Designing a minibinder for an archaeal 5'-deoxynucleotidase

The target is an archaeal 5'-deoxynucleotidase.

Target sequence: MTNSNLRDLVKFFETTGRLKRTPRSGWVEVGIQKPESVADHTFRTSVLCMICSDLEDLDELKLLRMALVHDLPEAILGDLTPSRKTIGSKEEENVAMNQILSLLPKEQREKCMTDWNEYQEGKTREAKAVRQLEKLEMALQAKEYEEAGLTRQSLKRFIESADKAVVWPQLRILLSYILEERQQ

Starting binder sequence: MTLRERQLVETHQNITRIRELSAELGVPPAETARRVDRVRAPLGRGDVDRALVAAEFLVRLLRAKQ

Computed backbone of the complex, before any changes:
Amino acid sequence: MTNSNLRDLVKFFETTGRLKRTPRSGWVEVGIQKPESVADHTFRTSVLCMICSDLEDLDELKLLRMALVHDLPEAILGDLTPSRKTIGSKEEENVAMNQILSLLPKEQREKCMTDWNEYQEGKTREAKAVRQLEKLEMALQAKEYEEAGLTRQSLKRFIESADKAVVWPQLRILLSYILEERQQ
Amino acid sequence: MTLRERQLVETHQNITRIRELSAELGVPPAETARRVDRVRAPLGRGDVDRALVAAEFLVRLLRAKQ
């Protein structure tokens, strides 16, 4: 590891730190005043991945790695809600991710790019699990905002998005408990 | 001029560049507006560093397409 490589690593760590200051735009759009950051979402999604990996005999490390990297392009682009997507959004994400990962040494850059591409393609069992768990995390966050009385606007669209995306039986059970408590 | 003030000036200059490059490339005005909004959102919450990063990225992306 050369001194220039270590300087680039610091820049990479600073880049990931921008996620701590990037609000989840979906919550902003519905009037949540102090919305969680993308980093907050990533942390809890990673906790869900760690704990739920055994439900379907999944590769825990793969889940954790995909969860940690899946929103890195938002350090540059900001959180893109479906309403703000453009035709060019996928290209922008790919270019942003390549720029971010170029700060890493080759071995780590290739590992992170592989994990992110697997997540983006959504075809492996692990990628499908992470996608469902991030939606389940979003539903849990919506429930917590409602219970705290932090918005008067409906959060129904977030619940509906999770209801469509979460299909594995054990994850459906978790979602059902989230929704049951939400109505209390 | 402080670092923050220089970043703010550069960010606004880059917004102008984004609009000019987008017009030259034929980017639909609605898409240009959405991209500029992604730069302005962090400005509105005082995160000038974040706004500059977004603006520089968009300028580089658009220049690569010239």

All structures and binding effects described here are computed predictions, not measurements.

The first mutant carries K65R, in binder helix 3, where the lysine forms a salt bridge with target E91. The mutation is predicted to be harmless but no improvement. Arginine keeps the bridge, so either positive side chain seems to serve. The parent sequence, meaning the best design so far, stays as it is.

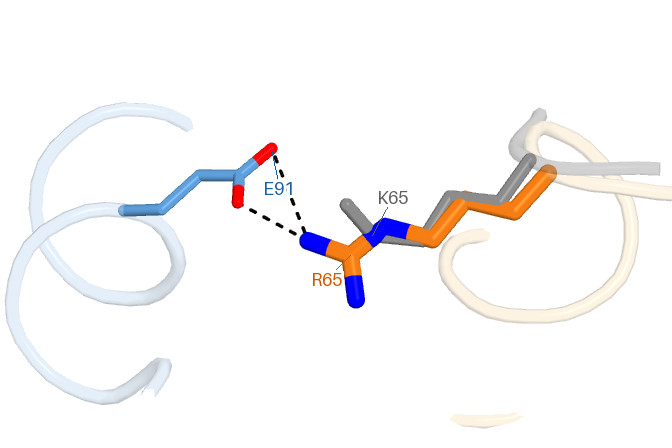
K65R beside target E91, with the old side chain gray, the new one orange and target residues blue. Only one of the repeated predictions is pictured each time, with dashes for its possible hydrogen bonds; the text follows the consensus of the predictions, so the two can differ.

F57N replaces a helix 3 phenylalanine that lies against target I76, L77, E92, V95 and A96. Predicted binding is weaker, and the mutation is dropped. The mutant cannot be placed reliably on the target, probably because a small, polar asparagine cannot cover this largely hydrophobic patch.

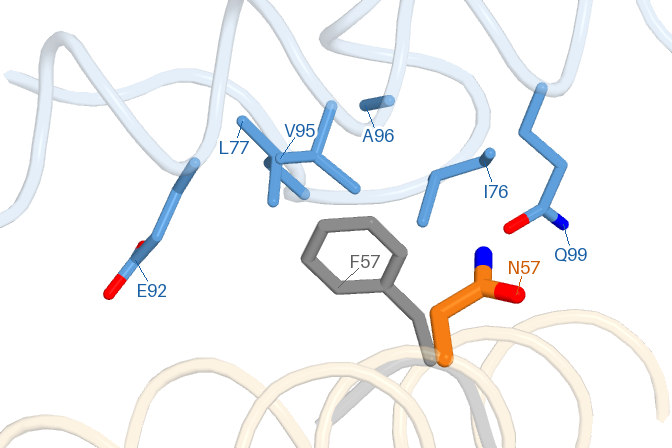
F57N overlaid on the parent's pose, with target I76, L77, E92, V95 and A96.

In helix 2, E31L changes a glutamate that rests against target T86. Predicted binding is about the same, so the parent sequence stands. Leucine only grazes target T86 and E92, suggesting that this spot offers a hydrophobic group little to hold.

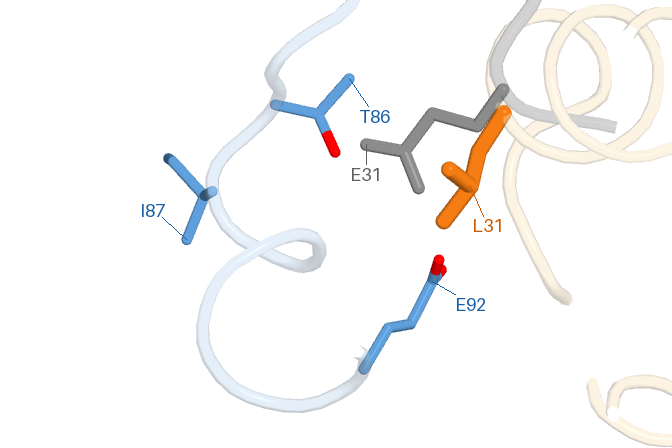
E31L near target T86, I87 and E92.

R45Y, also in helix 2, alters an arginine lying against target P23. It is predicted to be neutral and is not kept. Tyrosine contacts the same proline, and binder R38 gains a hydrogen bond to the backbone of target L77. Covering P23 apparently needs no positive charge.

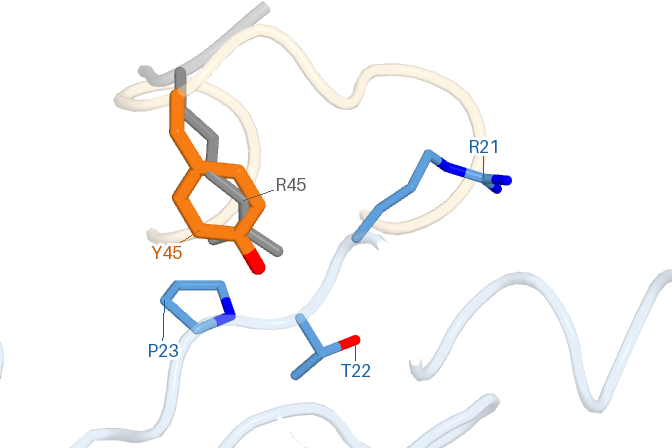
R45Y with target R21, T22 and P23.

D47L falls in the binder loop before helix 3, where the aspartate makes a salt bridge with target R21. This mutant is predicted to bind far worse and is discarded. Its position on the target becomes uncertain. Leucine cannot pair with arginine, which likely explains the loss, although the aspartate may also help shape the loop.

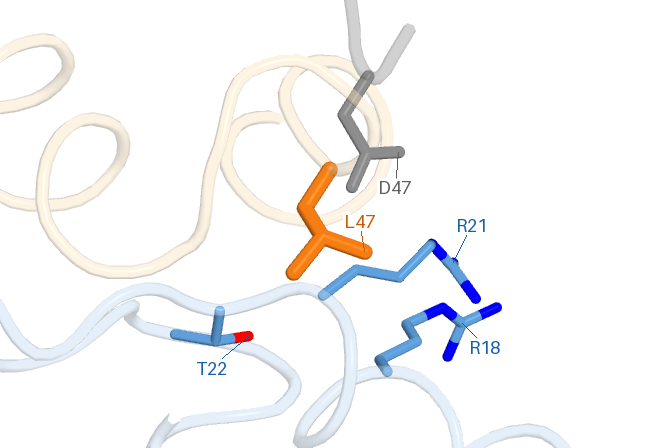
D47L overlaid on the parent's pose, near target R18, R21 and T22.

L58F enlarges a helix 3 residue that has no consistent contact with the target. Predicted binding is far stronger, and the mutant becomes the parent sequence. The ring reaches target L77 and E92, plausibly filling space that leucine leaves empty. Neighboring contacts shift too: binder R38 settles against target L77, while binder E31 leaves target T86 and approaches the like-charged E92.

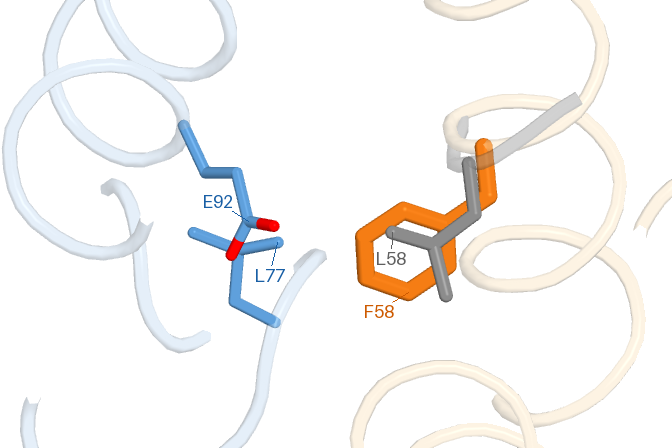
L58F with target L77 and E92.

Next is R50H in helix 3. In the current parent, the arginine lies against target R18 and hydrogen-bonds to the backbone of I76. The mutation is predicted to be helpful and is carried forward. Histidine keeps these contacts, packs against target A75 and I76, and hydrogen-bonds to the A75 backbone, although binder R38 loses its salt bridge with target E92. A compact, mostly uncharged ring may fit better beside the positive R18.

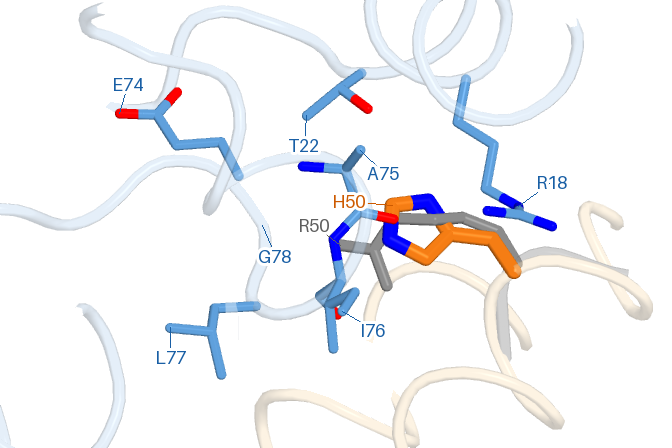
R50H among target R18, A75, I76 and their neighbors.

P42Q replaces a helix 2 proline that makes no lasting target contact. The mutant is predicted to bind worse and is set aside. Glutamine just brushes target G78, while binder H50 gains contacts with target T22 and E74. These contacts do not explain the loss; perhaps proline helps set the binder's local shape.

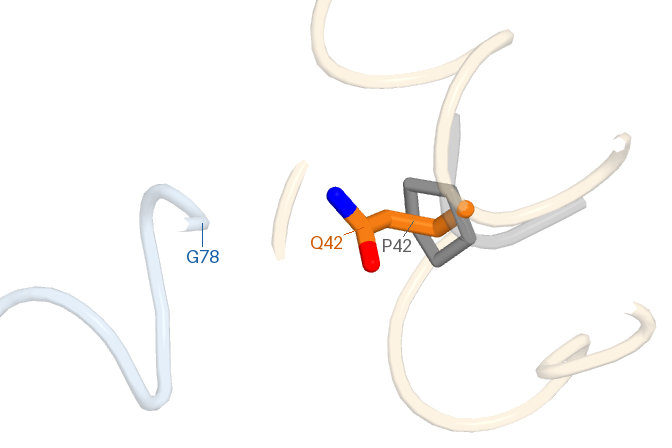
P42Q near target G78.

The next mutant combines R60F and L61I in helix 3, where R60 hydrogen-bonds to target Q99 and L61 touches target V95. Predicted binding is essentially unchanged, and neither mutation is kept. F60 now lies against Q99, and I61 still meets V95. Packing may substitute for the hydrogen bond, though opposing effects of the mutations could also cancel.

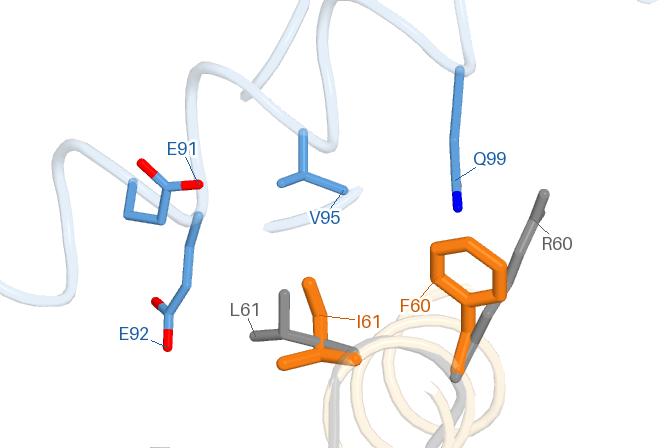
R60F and L61I with target E91, E92, V95 and Q99.

N14S lies in helix 1, at a position without steady target contact. It is predicted to make no real difference, and the parent sequence is retained. Serine does not engage the target either, as expected this far from the interface.

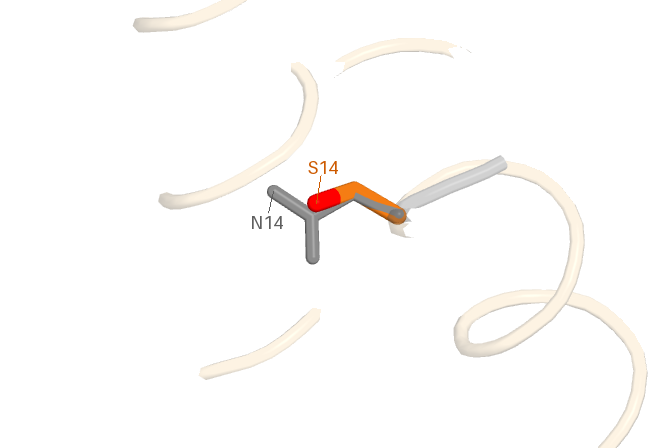
N14S, with no target residue close enough to draw.

L61K puts a charge in place of the helix 3 leucine touching target V95. Predicted binding weakens, so the leucine stays. Lysine leaves V95, lies against target E92 and forms a salt bridge with E91. Meanwhile binder K65 loses its own bridge to E91, and binder F58 loses contact with E92. The mutant seems to give up hydrophobic packing merely to swap one salt bridge for another.

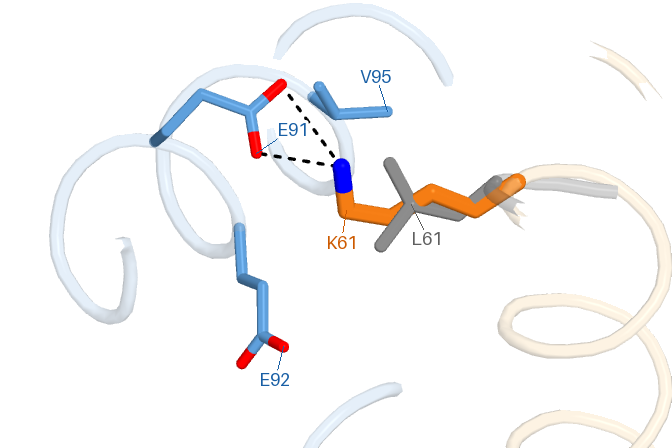
L61K with target E91, E92 and V95.

R38M and L61F come together. In helix 2, R38 lies against target L77 and L80 and hydrogen-bonds to the backbone of L77 and D79; in helix 3, L61 touches target V95. The pair is predicted to be helpful, giving a new parent sequence. Methionine keeps the leucine contacts without the hydrogen bonds, F61 spreads across target E91, E92 and V95, and binder E31 regains target T86. Broader nonpolar packing is a plausible reason, but neither mutation can be credited alone.

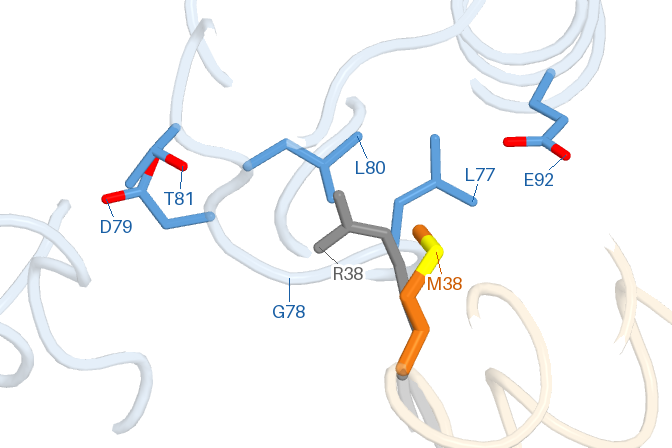
R38M with target L77, D79, L80 and their neighbors.

F57M changes the helix 3 ring that covers target I76, L77, E92, V95 and A96. Predicted binding is much weaker, and phenylalanine is retained. Methionine still touches I76 and L77 but loses the rest. Together with F57N, this suggests that hydrophobicity alone is insufficient and that the patch needs the ring's breadth.

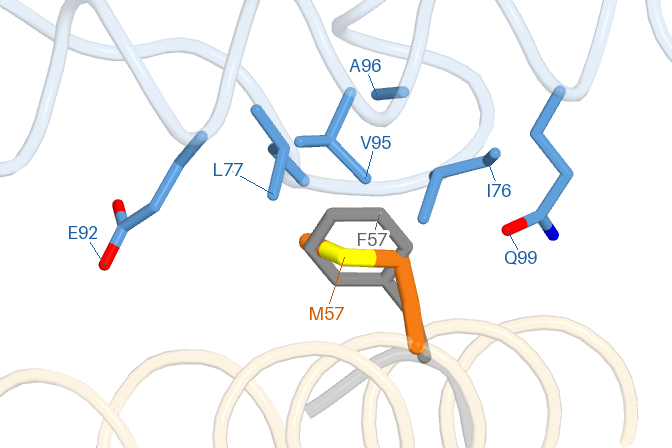
F57M with target I76, L77, E92, V95 and A96.

R35V in helix 2 is paired with D47W in the loop; the original residues form salt bridges with target E92 and R21, respectively. The combination is predicted to be very harmful and is not adopted. No dependable binding arrangement emerges. Given D47L, losing the aspartate could account for this, so the role of R35 remains unresolved.

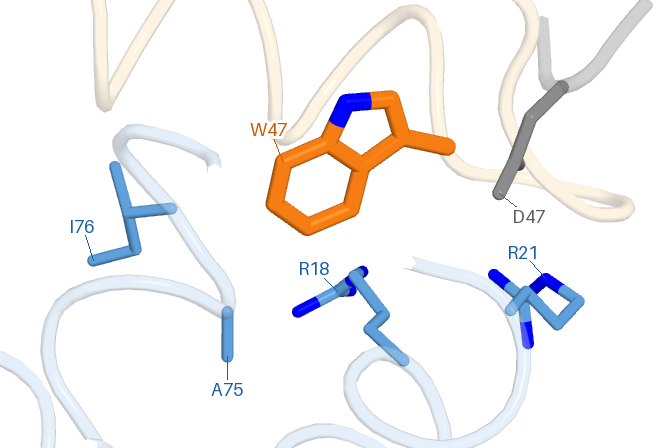
D47W overlaid on the parent's pose, near target R18, R21, A75 and I76.

D49E and R60S both sit in helix 3, where D49 forms salt bridges with target R18 and R21, and R60 hydrogen-bonds to target Q99. The mutant is predicted to bind about as well as the parent sequence, which stays in place. Glutamate preserves the bridges, while serine loses Q99 and binder F57 now touches it. Position 49 seems to accept either acid, and the R60 hydrogen bond again looks dispensable.

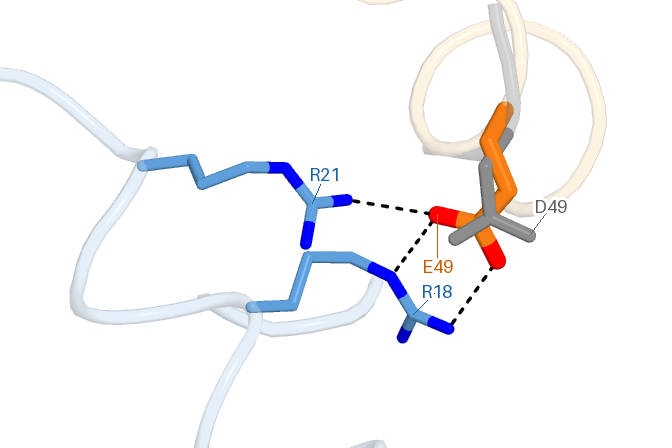
D49E with target R18 and R21.

The best design overall carries R38M, R50H, L58F and L61F. It is predicted to bind far better than the starting binder, with a confidently modelled interface.

Final binder sequence: MTLRERQLVETHQNITRIRELSAELGVPPAETARRVDMVRAPLGRGDVDHALVAAEFFVRFLRAKQ

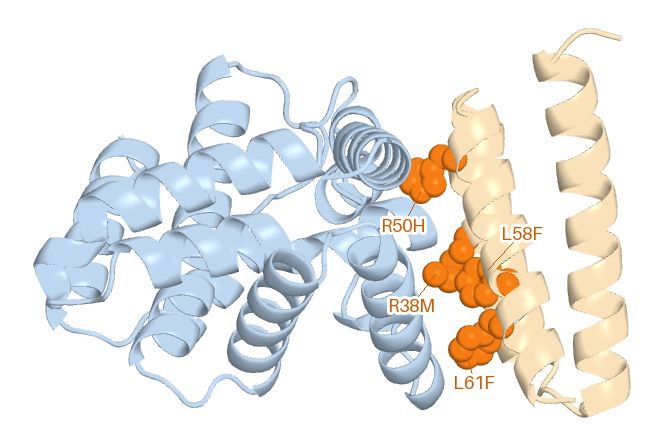
The final complex, with the target pale blue, the binder pale orange and side chains that differ from the start as orange spheres.

The predictions favor broad hydrophobic cover over target I76, L77, V95 and A96, supplied by phenylalanines at binder positions 57 and 58. Phenylalanine at 61 and methionine at 38 extend that cover, though their benefit is seen only as a pair. Near target R18 and R21, the predictions favor aspartate at binder position 47, an acid at 49, and histidine at 50 to meet the backbone of target A75 and I76. Binder positions 14, 31, 45, 60 and 65 tolerate the substitutions tried.

The changes predicted to weaken binding, and so to be avoided, are shrinking binder F57, replacing D47 with a hydrophobic residue, exchanging P42 for glutamine, and placing a lysine at 61, where it appears to compete with binder K65 for target E91.